# Minibinder variants against the FAD-binding domain of indole-3-acetaldehyde oxidase

A tryptophan on a loop near the end of the target chain marks this site, alongside helices bearing nonpolar residues, lysines and glutamates. The target is the PCMH-type FAD-binding domain of Arabidopsis thaliana indole-3-acetaldehyde oxidase.

Target sequence: VDSGMYRWCSPASVEELSSLLEACKANSNTVSMKLVAGNTSMGYYKDEREQNYDKYIDITRIPHLKEIRENQNGVEIGSVVTISKVIAALKEIRVSPGVEKIFGKLATHMEMIAARFIRNFGSIGGNLVMAQRKQFPSDMATILLAAGAFVNIMSSSRGLEKLTLEEFLERSPLEAHDLVLSIEIPFWHS

Starting 91-residue minibinder: SSEDERELERIIEEIERYVGIPERLVREMVRLARRGASFARVIRYIRERVRRMNELTDEEVLEKALQFADRSKRIHRIVMAMRRREARRRR

Folding the sequences together gives this model.
Amino acid sequence: VDSGMYRWCSPASVEELSSLLEACKANSNTVSMKLVAGNTSMGYYKDEREQNYDKYIDITRIPHLKEIRENQNGVEIGSVVTISKVIAALKEIRVSPGVEKIFGKLATHMEMIAARFIRNFGSIGGNLVMAQRKQFPSDMATILLAAGAFVNIMSSSRGLEKLTLEEFLERSPLEAHDLVLSIEIPFWHS
Amino acid sequence: SSEDERELERIIEEIERYVGIPERLVREMVRLARRGASFARVIRYIRERVRRMNELTDEEVLEKALQFADRSKRIHRIVMAMRRREARRRR
């Protein structure tokens, strides 16, 4: 029974998520919060120091974060999309023969750099945040740097920002109440 | 150390031979890293320089950038270690 006593929240939109994050931030001295990808102790960001939190926010039900969107300038990939799904989507891009070859190459390289089970469960956004925290690009981040990728961030203090992946990786780690919304891989035209 | 310098030279030669990026460009990335440039900035630098090489398709540019990135992690680690040792000697 969902009686409102649950400390688990599953927002259905970025707007709901933003409201929850702002409320948690306003009470951060008394309410601990963890972003989760699904229903397990494997938070959205890998955290080796597990502890009990007052509130858990599952971000995997937000369509904007789960979607892969093709636009005129590139492909936008929601942050909770698994690496396996990223690879599959890149292989299906058919904008032009040149773009198809480039995105196929990216997919092939992504297939070679991680164990299959990690690709099946790891999200692209979580991978990049961990690379930022470690201050050294993961193998996935390295491929995306070569591709000239961008990162879209939602910040409670600065709102929506779009950064190059280089800029993102050089910044201080994201605050607990900020998150990566999506990654953009540009079509190669300058 | 002299062992680090020999390892750098081997990697630079490997990149030119197997990736096809001119040795002079690889040495420029090493210089950037020695001055403290992040690995991310080094990758961006090489990508931009390779993009300006004549007669390469976008696919060829991407492949060279990816292959460079794979091999340059070793260079970056070596250079960062060398920088840390230099910092200790100045104290």

Nothing here is measured in a lab: both the structures and the effects of each change are computed predictions. Each variant is built on, and compared with, the best design so far, called the template. Residues belong to the binder unless identified as the target's.

## The tryptophan loop and the binder's outlying positions

The first variant pairs p.Val50Leu in helix 3 with p.Asp58Asn in helix 4. Val50 has no steady target contact, while Asp58 rests against target Trp188. This binder is predicted to outbind the start by a wide margin and becomes the template. Asn58 keeps the packing and adds a hydrogen bond to the backbone of target Trp188. That bond need not explain the gain, since Leu50, though off the interface, could act through the binder's fold.

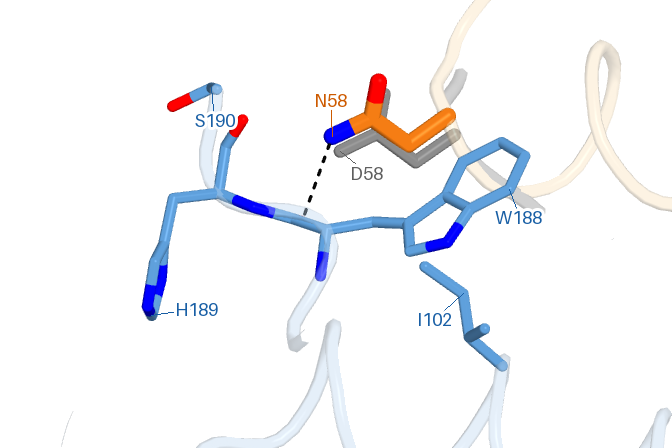
The p.Asp58Asn site, with the old side chain gray, the new one orange, and target Ile102, Trp188, His189 and Ser190 blue. Only one of the repeated predictions is pictured each time, with dashes for its possible hydrogen bonds; some don't hold up in repeat predictions, and the text doesn't count them.

Substitutions p.Glu13Arg in helix 1 and p.Glu86Ala in helix 4 replace glutamates that lack lasting target contacts. Modelled binding moves neither up nor down, and the template stays. The new residues do not engage the target either, which probably explains the indifference.

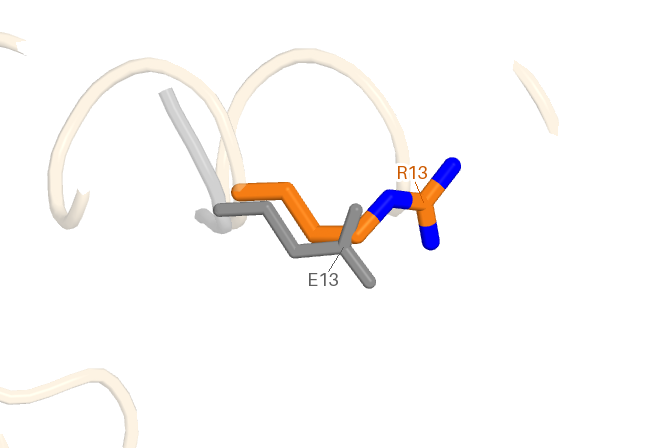
The p.Glu13Arg site, with no target residue near enough to draw.

## The nonpolar centre and its charged flanks

In p.Phe39Asn with p.Ala65Arg, Phe39 of helix 3 originally lies against target Pro137, and Ala65 of helix 4 grazes target Ala146. The predicted outcome is a large loss. Asn39 still meets the proline. Arg65 reaches target Ala146 and Trp188, bonding to the alanine's backbone, while binder Arg47 loses its packing on both. A long, charged side chain may crowd this spot, though the missing aromatic ring could also matter.

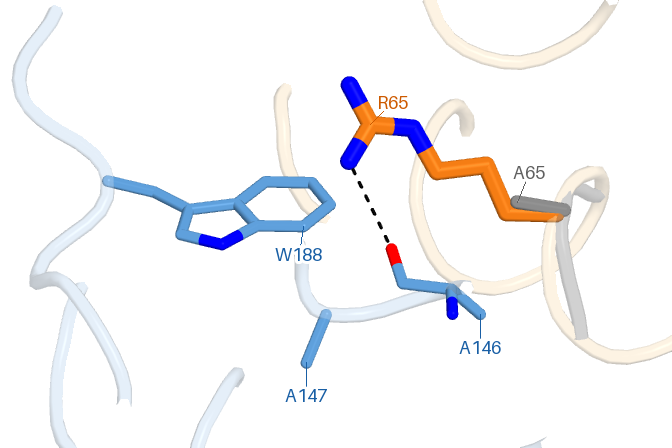
The p.Ala65Arg site with target Ala146, Ala147 and Trp188.

The next variant carries p.Ala40Lys and p.Glu59Tyr. Ala40 in helix 3 sits against target Leu145 and Glu166; Glu59 in helix 4 touches target Lys101 and forms a salt bridge with target Lys105. The binder is predicted to underperform the template severely. It cannot be placed on the target with confidence, so no new contacts can be read. Lysine may be too large for the alanine's space, and tyrosine gives up a complementary charge.

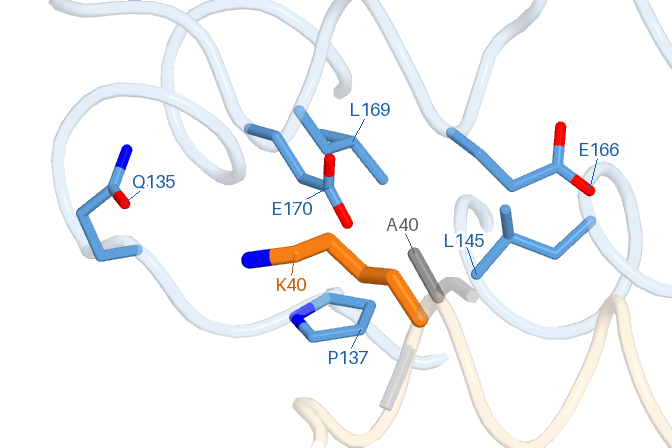
The p.Ala40Lys site with target residues including Leu145, Glu166 and Leu169.

Substitutions p.Ile43Val and p.Glu63Gln alter a helix 3 contact with target Leu145 and a helix 4 glutamate that pairs with target Lys105 and hydrogen-bonds to target His109. Computed binding stays about level, and neither is kept. Val43 still reaches the leucine. Gln63 only brushes the lysine, but binder Asp70 picks up a bond to the histidine, perhaps compensating.

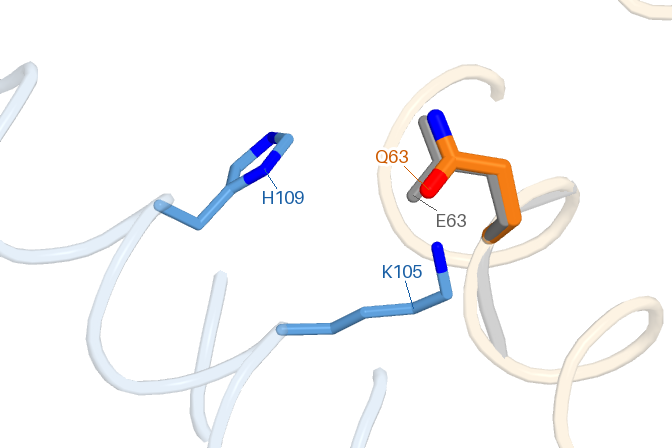
The p.Glu63Gln site with target Lys105 and His109.

With p.Leu8Ile and p.Ala65Val, the residues replaced are a helix 1 leucine off the interface and the alanine that skims target Ala146. The predicted outcome is a gain, and this variant becomes the template. Ile8 stays off the interface, while Val65 settles against target Ala146. Binder Arg47 shifts its backbone hydrogen bonding from target Leu145 to Ala146 and Ala147, although Glu59 and Lys73 lose salt bridges. Valine plausibly fills a small gap, but its effect is not isolated.

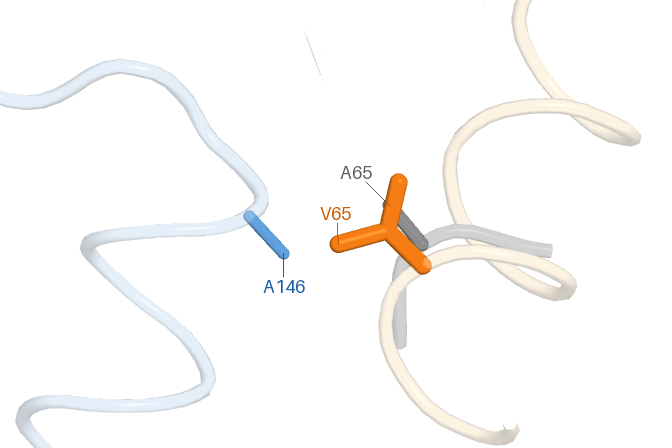
The p.Ala65Val site with target Ala146.

## Around target Trp188 and Ala146

Substitutions p.Arg51Phe in helix 3 and p.Asn58Leu replace residues that both lean on target Trp188 and bond to the target backbone, at His189 and Trp188 respectively. This binder is expected to underperform the template. Both new side chains still meet the tryptophan, but neither can hydrogen-bond, suggesting that this loop edge is poorly served by nonpolar contact alone.

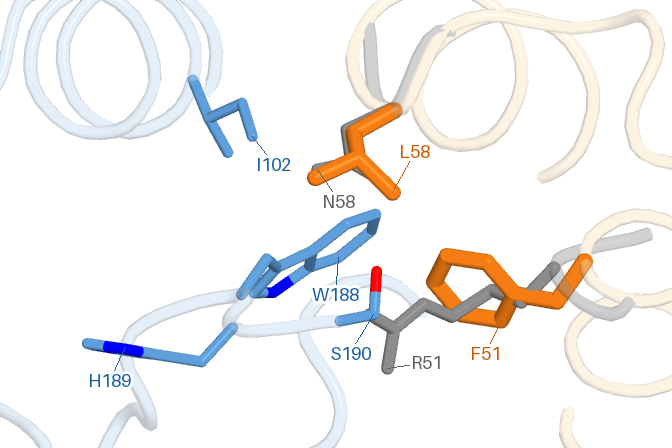
The p.Asn58Leu and p.Arg51Phe sites with target Ile102, Trp188, His189 and Ser190.

Another variant joins p.Ser38Tyr to p.Asn58Met. Ser38, in the loop before helix 3, hydrogen-bonds to target Glu170, and Asn58 contacts target Ile102 and Trp188. Modelled binding moves downward. Tyr38 bonds to target Gln135 instead, and Met58 retains only packing against the tryptophan. Either the bulkier loop residue or the loss of polarity at 58 could be responsible.

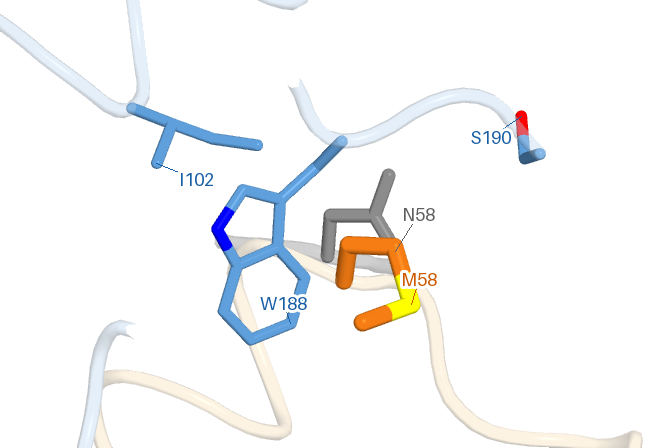
The p.Asn58Met site with target Ile102, Trp188 and Ser190.

The pair p.Phe39Val and p.Arg47Val shortens side chains in helix 3. Phe39 touches target Phe136 and Pro137, while Arg47 bonds to the backbone of target Ala146 and Ala147 and extends to target Gly148 and Trp188. The predicted outcome is a wash, so the template stands. Val39 keeps the same partners, and Val47 touches only target Ala146. Binder Arg44 trades its salt bridge for a bond to the backbone of target Leu145, which may offset the missing arginine.

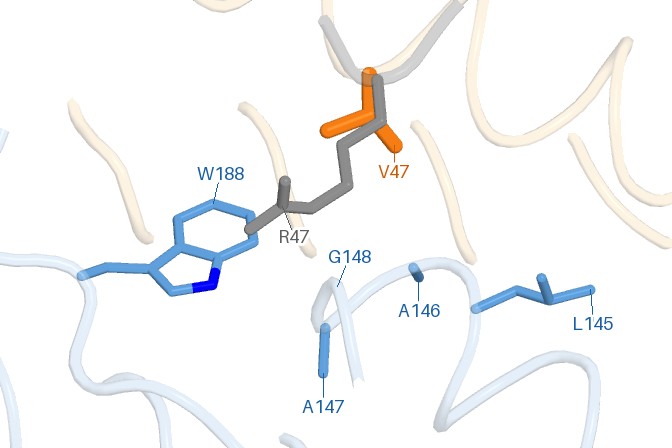
The p.Arg47Val site with target Leu145 through Gly148 and Trp188.

Substitution p.Arg47Asn changes the same arginine, alongside p.Leu66Phe in helix 4, where leucine lies against target His109, Thr142, Ile143 and Ala146. The binder is predicted to fall short of the template. Asn47 keeps only a backbone bond to target Ala146, and Phe66 loses touch with target Thr142. Thinner packing at either position is a possible cause.

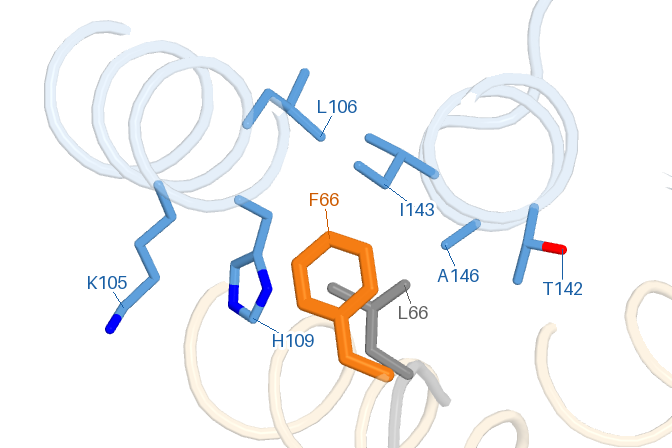
The p.Leu66Phe site with target residues including His109, Thr142, Ile143 and Ala146.

With p.Arg51Lys and p.Asn58Asp, the residues bonded to the backbone of target His189 and Trp188 give way to close relatives. Computed binding shows no real movement, and the template is unchanged. Lys51 has no steady contact, and Asp58 rests on target Ile102 and Trp188 without the hydrogen bond. Those bonds therefore appear dispensable here, which cautions against crediting the first variant's gain to Asn58 alone.

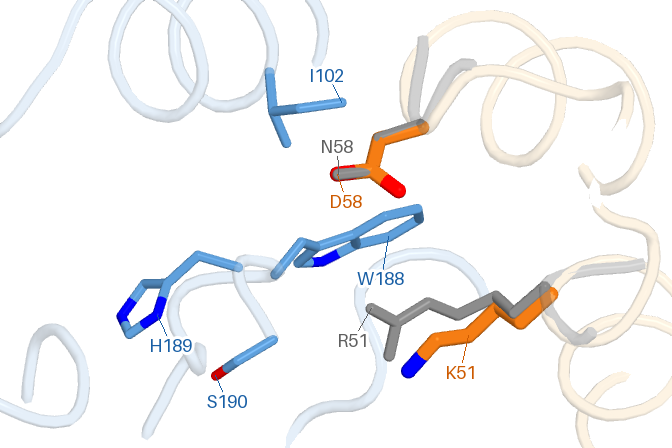
The p.Asn58Asp and p.Arg51Lys sites with target Ile102, Trp188, His189 and Ser190.

Next, p.Arg47Lys replaces the backbone-bonding arginine, and p.Leu62Ala trims a helix 4 leucine nestled among target Ile102, Lys105, Leu106, Ala146 and Trp188. The predicted result is a heavy loss. Of these, Ala62 reaches only Ile102 and Trp188, while Lys47 touches just the tryptophan. Because an earlier variant tolerates losing Arg47, a hollow left by the leucine is the likelier cause, though it is not tested alone.

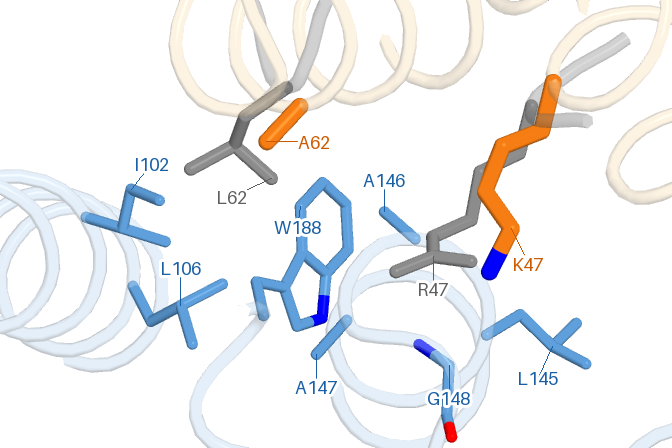
The p.Arg47Lys and p.Leu62Ala sites with target residues including Ile102, Leu106, Ala146 and Trp188.

Substitutions p.Val61Ile and p.Val65Trp enlarge helix 4 valines that touch target Trp188 and Ala146, respectively. This binder is predicted to trail far behind the template. Ile61 loses steady contact, and Trp65 spreads across target Thr142, Leu145 and Ala146 as binder Arg47 and Leu66 give up some of their contacts. As with arginine at 65, the large side chain may displace its neighbours.

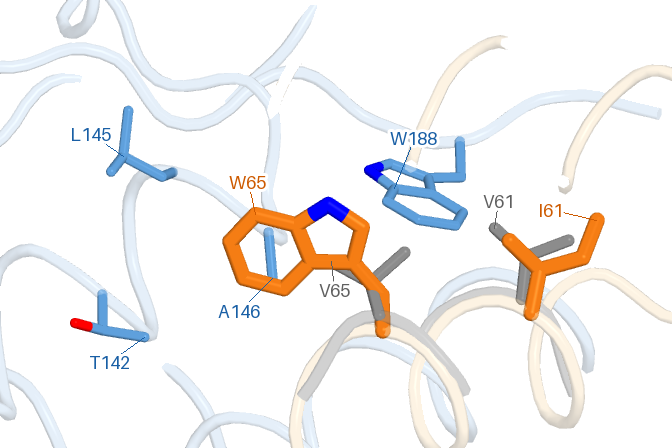
The p.Val65Trp and p.Val61Ile sites with target Thr142, Leu145, Ala146 and Trp188.

The combination of p.Arg51Asn and p.Asn58Leu returns to the residues holding target Trp188 and His189. Modelled binding declines. Asn51 hardly reaches the tryptophan, Leu58 touches both target residues without hydrogen bonding, and binder Arg47 loses its backbone bonds. Leu58 is common to this variant and the Phe51 one, which suggests, without isolating it, that leucine suits the position poorly.

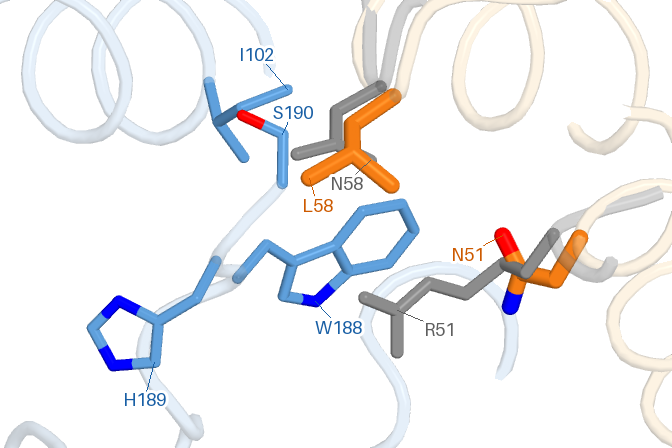
The p.Asn58Leu and p.Arg51Asn sites with target Ile102, Trp188, His189 and Ser190.

In p.Arg47Tyr with p.Asn58Trp, aromatic rings replace the side chains bonded to the target backbone at Ala146, Ala147 and Trp188. The computed outcome is a loss. Tyr47 lies on target Ala146 and Gly148, and Trp58 contacts target Val99, Ile102, Phe103, Phe187 and Trp188. Neither keeps those bonds, and binder Leu62 parts from target Ile102, so the broader contact may come at the expense of the existing fit.

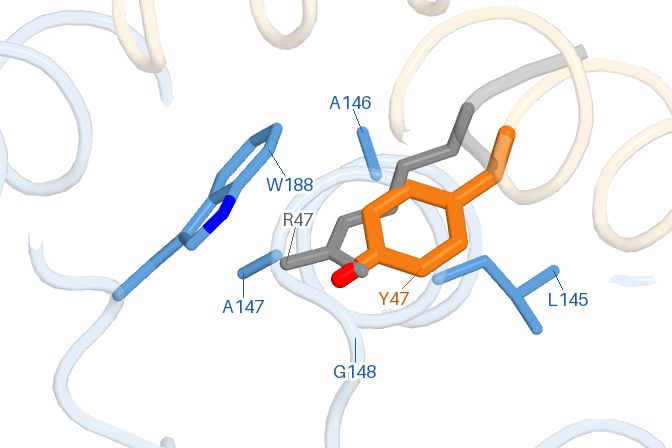
The p.Arg47Tyr site with target Leu145 through Gly148 and Trp188.

## The acidic edge at target Glu166 and Glu170

Substitutions p.Ser38Lys and p.Arg51Leu replace hydrogen-bond partners of target Glu170 and His189, respectively. The binder is predicted to match the template, which is retained. Lys38 bonds to target Gln135 rather than pairing with the glutamate, and Leu51 stays against target Trp188. Both positions seem able to give up their original bonds.

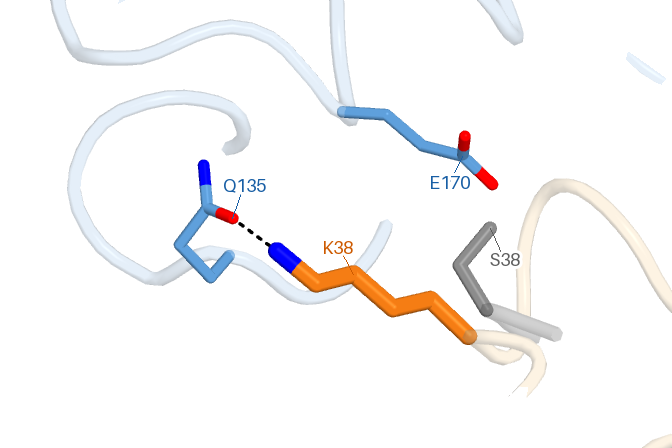
The p.Ser38Lys site with target Gln135 and Glu170.

With p.Ala40Val and p.Glu63Gln, the changes fall on an alanine tucked against target Leu145, Glu166 and Leu169 and the glutamate paired with target Lys105. Modelled binding drops steeply. Gln63 hydrogen-bonds to that lysine. Val40 additionally touches target Pro137 and Glu170, while binder Ser38 loses its packing on that glutamate and Arg41 its salt bridge to it. Since p.Glu63Gln is tolerated in an earlier pairing, crowding at 40 is the more likely cause.

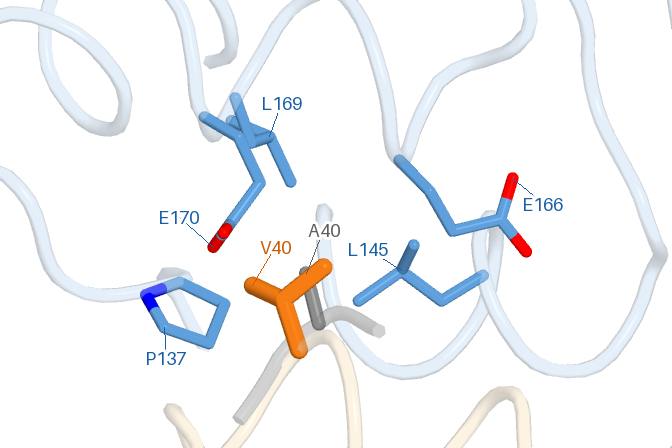
The p.Ala40Val site with target Pro137, Leu145, Glu166, Leu169 and Glu170.

## The interface as a whole

The best design carries p.Leu8Ile, p.Val50Leu, p.Asp58Asn and p.Ala65Val. It is predicted to bind far better than the start, with a confidently modelled interface.

Final sequence: SSEDEREIERIIEEIERYVGIPERLVREMVRLARRGASFARVIRYIRERLRRMNELTNEEVLEKVLQFADRSKRIHRIVMAMRRREARRRR

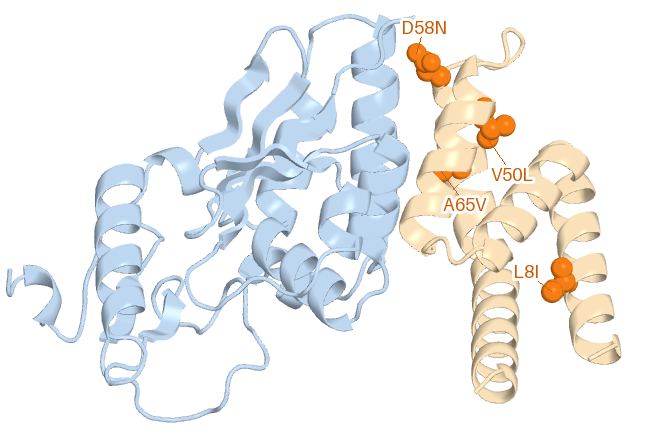
The final complex, with the target pale blue, the binder pale orange and side chains that differ from the start as orange spheres.

The predictions favor closely fitted nonpolar side chains at the centre: Leu62 among target Ile102, Leu106 and Trp188, Val61 on the tryptophan, and Val65 and Leu66 around target Ala146. They also favor a very small residue at 40 and a small polar one, asparagine or aspartate, at 58. Around these, Arg41 and Arg44 meet the target's acidic edge and Glu63 pairs with target Lys105, although individual salt bridges can go without a predicted penalty. Ile8 and Leu50 accompany the gains without steady target contact.

Positions 38, 39, 43, 47 and 51 each accept at least one alternative. The changes to avoid, on these predictions, are enlarging Ala40, shrinking Leu62, placing arginine or tryptophan at 65, and putting a large nonpolar residue at 58. Because every variant carries paired substitutions, these preferences remain inferences, but together they point to side chains that fill the available space without displacing their neighbours.